# Designing a helical minibinder against an archaeal phage tail assembly protein

The target is a phage tail assembly protein from Archaea, and the sequence used here may represent a single domain of it.

Target sequence: MPLKLQGVLSDKITINDYTFEVKGLSRLKAYEYLKKVQEMKLQSEDKVNVDTVCELENWLVDQAISDEKGRQLVKDLPRNEFDQVINLIFKLSGLELTPESKNS

The starting design is a 78-residue minibinder: MEEERRERIKILRKMIKVIRKKIRRVDRAIEEVEEIEETGGDPAAEEILIVLLVLYHRLQRMLFSLEEELEEEERRAQ

The site is largely helical. It combines nonpolar and aromatic target residues, including Y33, L34, V37, M40, V50, V53, I86 and F90, with the charged K41, E57, R79 and D83, while loops contribute L95 and L97. The binder meets it mainly through its second helix, and its first helix lies beside target Q38 and K41.

All structures and outcomes below come from computer modelling, so they are predictions and not measurements. Each candidate is made from, and compared with, the best design so far, called the template.

## Position 64 and the central helix

The first candidate changes D to E at position 27, V to A at 54, F to M at 64 and S to H at 65, and its predicted affinity falls. In the template, binder D27 forms a salt bridge with target K41, and binder V54 rests against target L95 and L97. Binder F64 lies across target V50, C54 and R79, while binder S65 hydrogen-bonds to that arginine. The model cannot place the candidate reliably, so the fate of these contacts is unknown and no single change can be blamed.

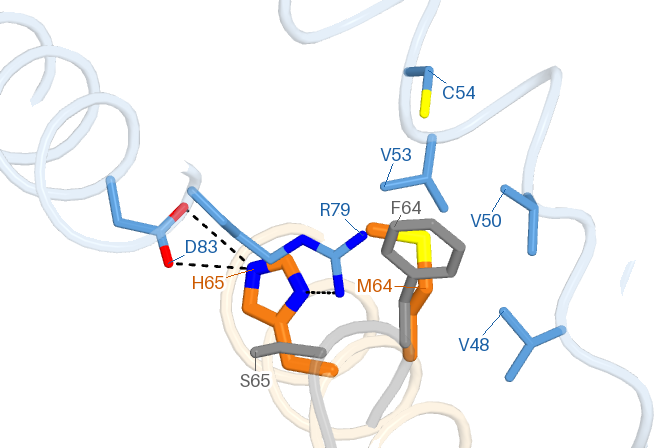
Binder F to M at 64 and S to H at 65 near target V50, V53, C54 and R79, with old side chains in gray, new ones in orange and target residues in blue. Each close-up shows one of several predicted models, with close polar atoms joined by dashes; the text goes by what most predictions agree on, which may be fewer bonds.

Changing only F to V at position 64 is predicted to improve binding greatly. The valine keeps the contact with target V50, gives up C54 and R79, and gains V53. This patch of target valines probably accommodates a compact nonpolar side chain more comfortably than a large ring. The candidate becomes the template.

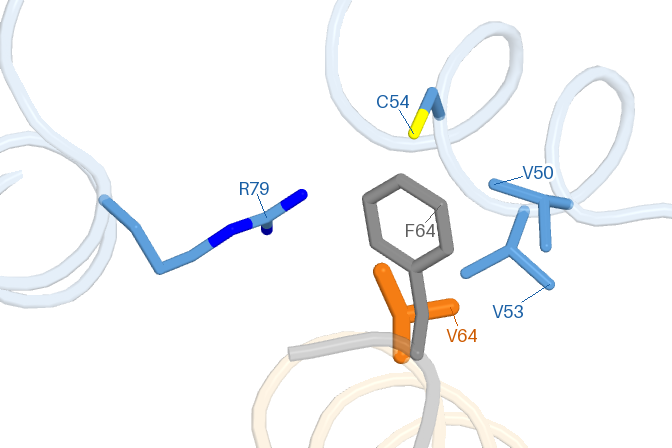
Binder F to V at 64, shown with target V50, V53, C54 and R79.

The next candidate combines E to Q at position 46, V to I at 54, R to T at 58 and R to V at 61, and is computed to be strongly unfavorable. Binder R61 forms salt bridges with target E57 and D83 and leans on I86, whereas valine only touches E57. Binder Q46 loses the hydrogen bond to target Y31, and T58 scarcely reaches target L97, although I54 preserves the contacts of V54. The lost salt bridges are a plausible cause, but their share cannot be separated from the rest.

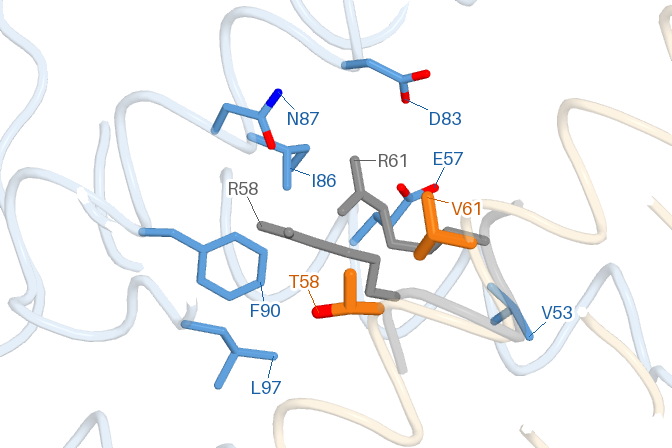
Binder R to V at 61 and R to T at 58, among target E57, D83, I86, F90 and L97.

With E to M at position 67 and E to N at 69, predicted affinity is essentially unchanged. Neither position engages the target consistently before or after, which probably explains why two negative charges can be removed with so little effect. The template is retained.

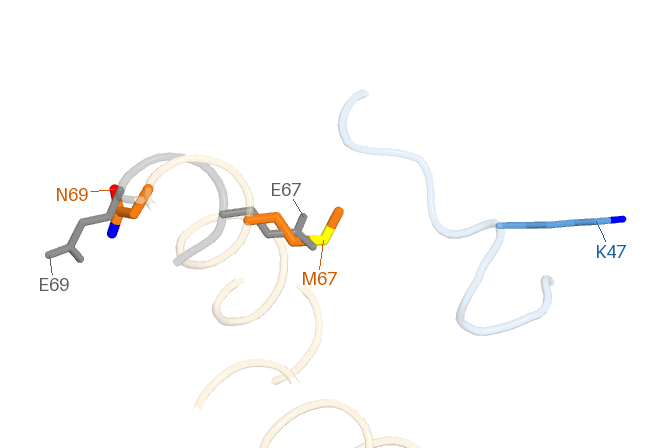
Binder E to M at 67 and E to N at 69, with target K47.

## The surface around target Y33 and Q38

Changing I to T at position 19 together with H to F at 57 is predicted to impair binding. Binder H57 hydrogen-bonds to target Y33 and sits against V37, M40 and L56. Phenylalanine keeps the nonpolar contacts and extends to target V53, E57 and F90, but cannot form the hydrogen bond. Position 19 stays clear of the target, though a threonine there could weaken the binder's own fold. Either change may be responsible, and the wider set of contacts does not yield a better design.

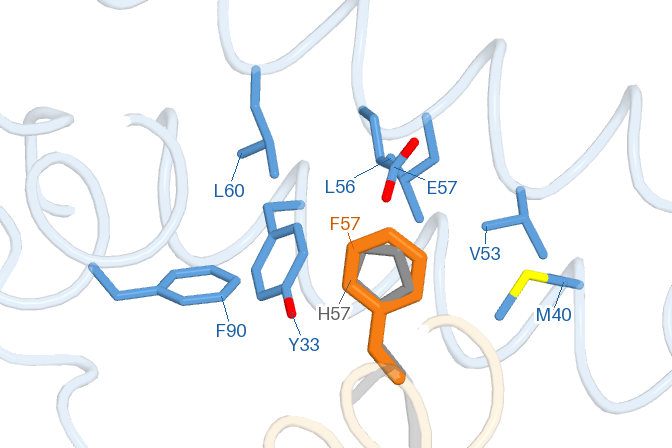
Binder H to F at 57, surrounded by target Y33, M40, V53, L56, E57 and F90.

Predicted affinity also falls with L to Y at position 49 and L to F at 55. Binder L49 only grazes target Q38, whereas the tyrosine rests against it and forms a hydrogen bond. Binder F55 meets target L97 much as the leucine does. Meanwhile, the hydrogen bonds from binder E34 to target Q38 and from binder E46 to target Y31 disappear. The tyrosine may therefore displace an existing partner of Q38, leaving little to gain from the new bond.

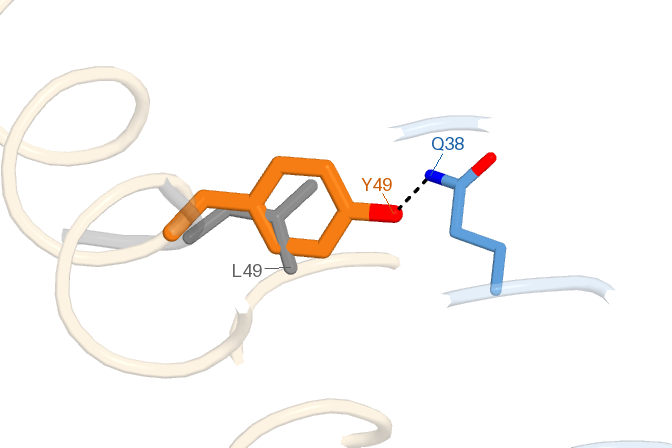
Binder L to Y at 49, beside target Q38.

## The first helix

R to K at position 24 is predicted to be tolerated, leaving binding about the same. The arginine makes only glancing contact with target D46, and the lysine has no persistent partner. The change preserves the positive charge at a peripheral position and is not adopted at this point.

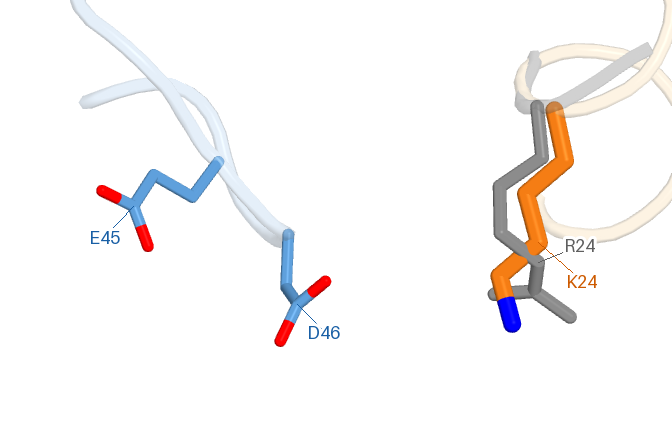
Binder R to K at 24, with target E45 and D46.

Reversing a charge, E to R at position 7, is computed to be neutral as well. This part of the first helix lies away from the target, and neither side chain engages it. The template stays as it is.

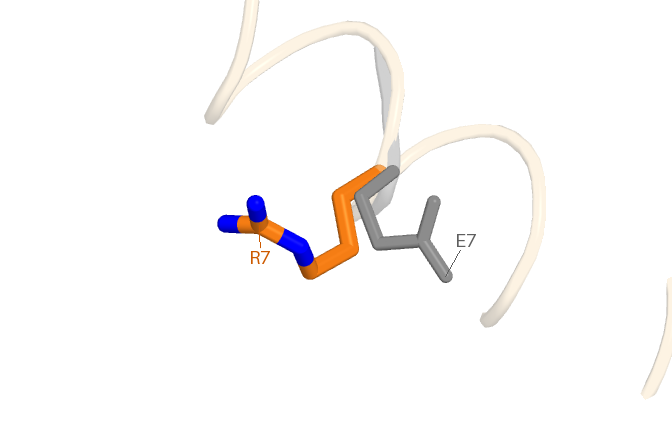
Binder E to R at 7, with no target residue close enough to be drawn.

## The patches around target V50 and E57

The single change V to Q at position 64 is predicted to be severely damaging. Glutamine touches the same target residues as valine, V50 and V53, so the identity of the neighbors does not explain the result. Chemistry offers a likely reason: a polar amide pressed against nonpolar side chains gives up water without receiving hydrogen bonds in return. Together with the result for phenylalanine, this suggests that both size and polarity matter here.

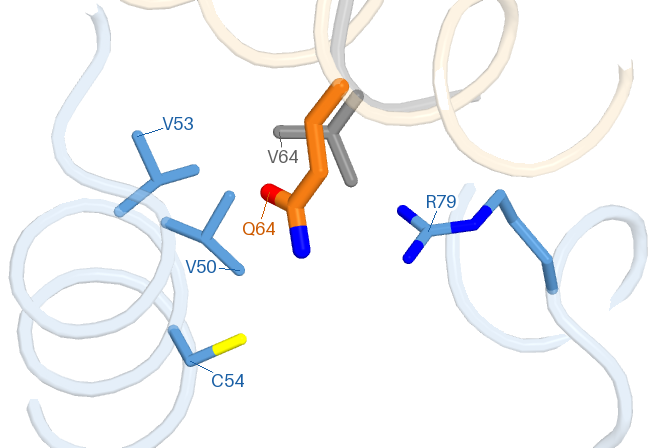
Binder V to Q at 64, shown with target V50, V53, C54 and R79.

A candidate carrying R to Y at position 61 and E to W at 68 is computed to be unfavorable. Binder Y61 lies against target V53, E57 and D83, but the salt bridges to the two acids are gone. Likewise, binder W68 touches target R79 without the charge pairing that glutamate provides. Binder R58 gains a hydrogen bond to target N87, yet this and the aromatic contacts apparently do not make up for the lost ion pairs.

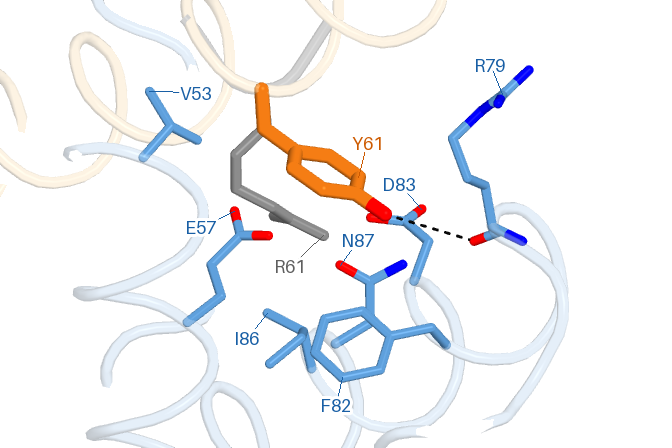
Binder R to Y at 61, among target V53, E57, R79, D83 and I86.

When R to I at position 61 is the only change, predicted affinity falls. Isoleucine retains contact with target E57 but loses I86 and the salt bridges. The loss comes even though binder R58 gains contacts with target N87 and F90, and even though position 61 no longer brings a positive charge close to target R79. This candidate isolates the position, and suggests that pairing with target E57 and D83 outweighs that nearby repulsion.

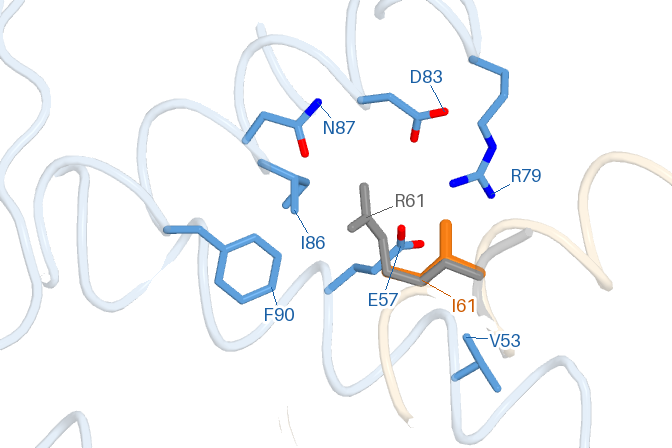
Binder R to I at 61, with target E57, R79, D83, I86, N87 and F90.

## The middle of the second helix and the contacts with target K41

Changing L to Y at position 53, Y to F at 56, R to G at 58 and R to S at 61 is predicted to impair binding severely. In the template, binder L53 nestles against target L34, V37 and Q38, binder Y56 against M40 and K41, and binder R58 against L97. No dependable binding mode emerges for the candidate. Serine cannot reproduce the salt bridges of R61, glycine tends to destabilize helices, and tyrosine may crowd the leucine's site, but these remain possibilities.

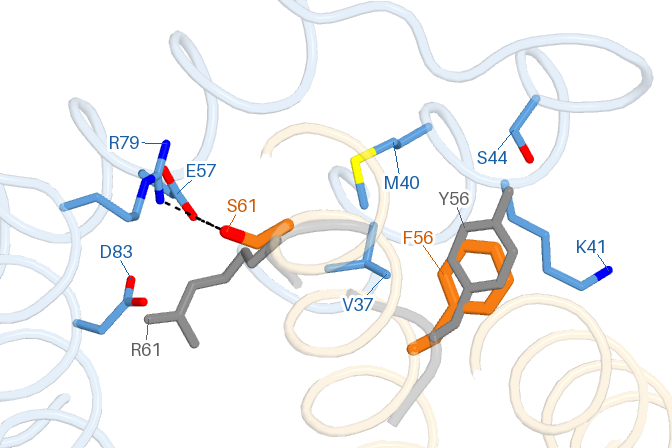
Binder R to S at 61 and Y to F at 56, with target M40, K41, E57 and D83.

Predicted affinity falls sharply for R to M at position 20, I to L at 50, H to F at 57 and R to Q at 61. Position 20 has no lasting partner, and binder L50 keeps the contact with target L34. Binder F57 reaches target L60 and F90 but loses M40 and the hydrogen bond to Y33. Binder Q61 hydrogen-bonds to target E57, a neutral and probably weaker substitute for the salt bridges. New contacts elsewhere, with target K47, V48 and F90, do not rescue the combination.

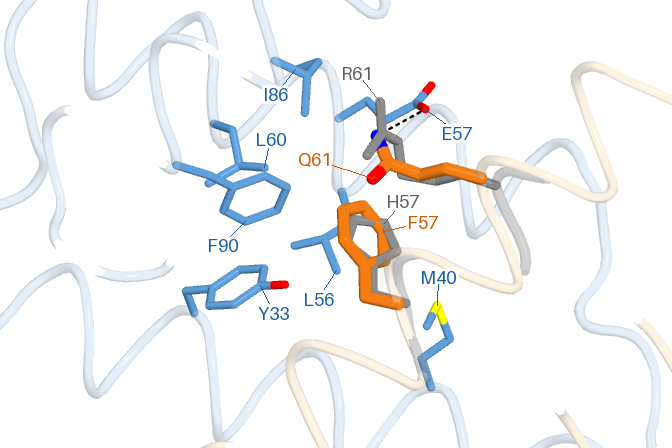
Binder H to F at 57 and R to Q at 61, among target Y33, M40, E57, L60, I86 and F90.

The combination of D to E at position 27, I to Q at 30, R to M at 58 and R to E at 61 is computed to be highly unfavorable. It alters binder D27 and I30, which both meet target K41, as well as the residue facing target L97. The resulting complex is too uncertain for its contacts to be read. If the binder kept its place, E61 would face the acidic target residues E57 and D83, turning attraction into repulsion.

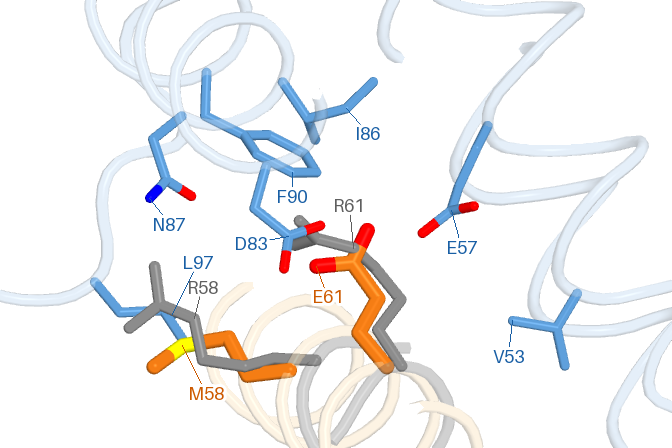
Binder R to E at 61 and R to M at 58, laid onto the earlier design's pose near target E57, D83, F90 and L97.

Changing D to S at position 27 and R to Q at 58 is predicted to be advantageous. Binder Q58 lies against target F90, whereas the arginine meets L97. Binder S27 gives up the salt bridge and only brushes target K41, and the hydrogen bond from binder E46 to target Y31 is also lost. The contacts do not readily explain the gain, although a neutral side chain may sit more easily beside the nonpolar F90. Both changes enter the template, and neither can be credited alone.

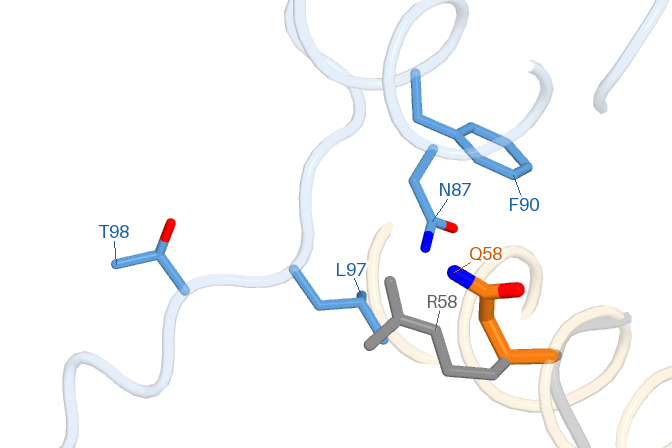
Binder R to Q at 58, with target N87, F90 and L97.

With R to K at position 24, I to A at 50, V to K at 51 and H to I at 57, predicted affinity rises. Binder I57 stays against target Y33, V37 and M40 and gains F90, while losing L56 and the hydrogen bond to Y33. Binder R61 adds a hydrogen bond to the backbone of target D83. Binder A50 has only slight contact with target L34, position 51 remains marginal to L97, and position 24 stays out of contact. Isoleucine may suit this nonpolar pocket better than histidine or the larger phenylalanine, but no candidate tests it alone. All four changes are carried forward.

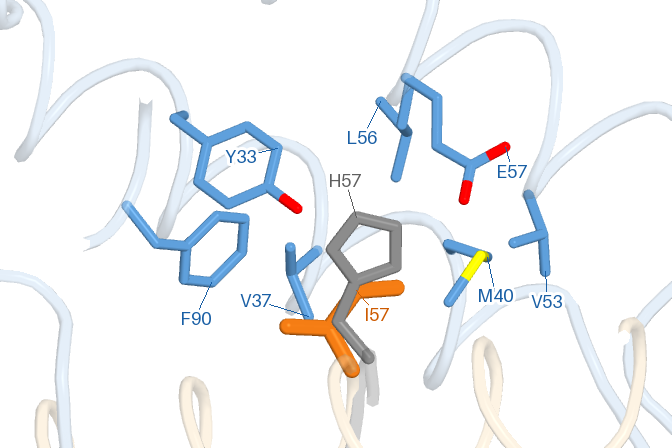
Binder H to I at 57, surrounded by target Y33, V37, M40, L56 and F90.

## What the target asks of a binder

This last template is the best design overall, with a confidently modelled interface and predicted binding far better than that of the start. It differs from the start in K24, S27, A50, K51, I57, Q58 and V64.

Final sequence: MEEERRERIKILRKMIKVIRKKIKRVSRAIEEVEEIEETGGDPAAEEILAKLLVLYIQLQRMLVSLEEELEEEERRAQ

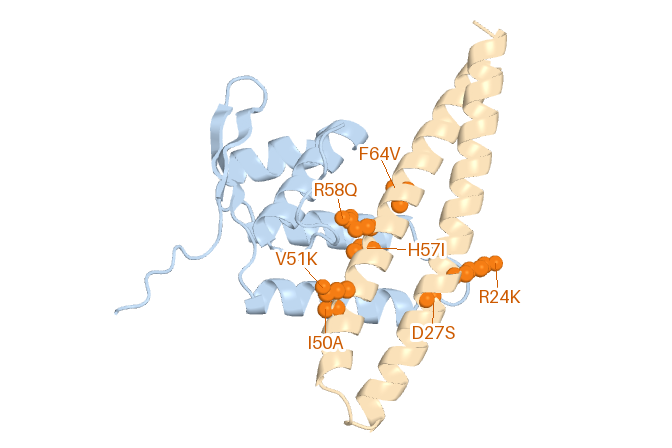
The whole final complex, with the target in pale blue, the binder in pale orange and the side chains that differ from the start as orange spheres.

The predictions most clearly favor a small nonpolar side chain at binder position 64, against target V50 and V53, and arginine at 61. In the final model this arginine pairs with target E57 and D83, leans on I86 and hydrogen-bonds to N87. With less certainty, because they arrive alongside other changes, the predictions favor isoleucine at 57 among target Y33, V37, M40 and F90, and glutamine at 58 beside F90.

The rest of the interface is largely inherited and not tested position by position. Binder L53, V54, L55 and Y56 cover the surface formed by target L34, V37, M40, L95 and L97. Binder S27, I30 and E31 surround target K41, binder E34 hydrogen-bonds to target Q38, and binder E68 pairs with target R79. The changes tried at binder positions 7, 24, 67 and 69 make little predicted difference.

The predictions argue against a bulky ring or a polar amide at position 64, and against replacing R61, since every candidate lacking it fares worse than its template. They also give no support to aromatic replacements at 49, 53, 55, 57 or 68, although these appear only in combinations. What they favor is compact nonpolar side chains on the target's nonpolar patches, with an arginine between its acidic residues.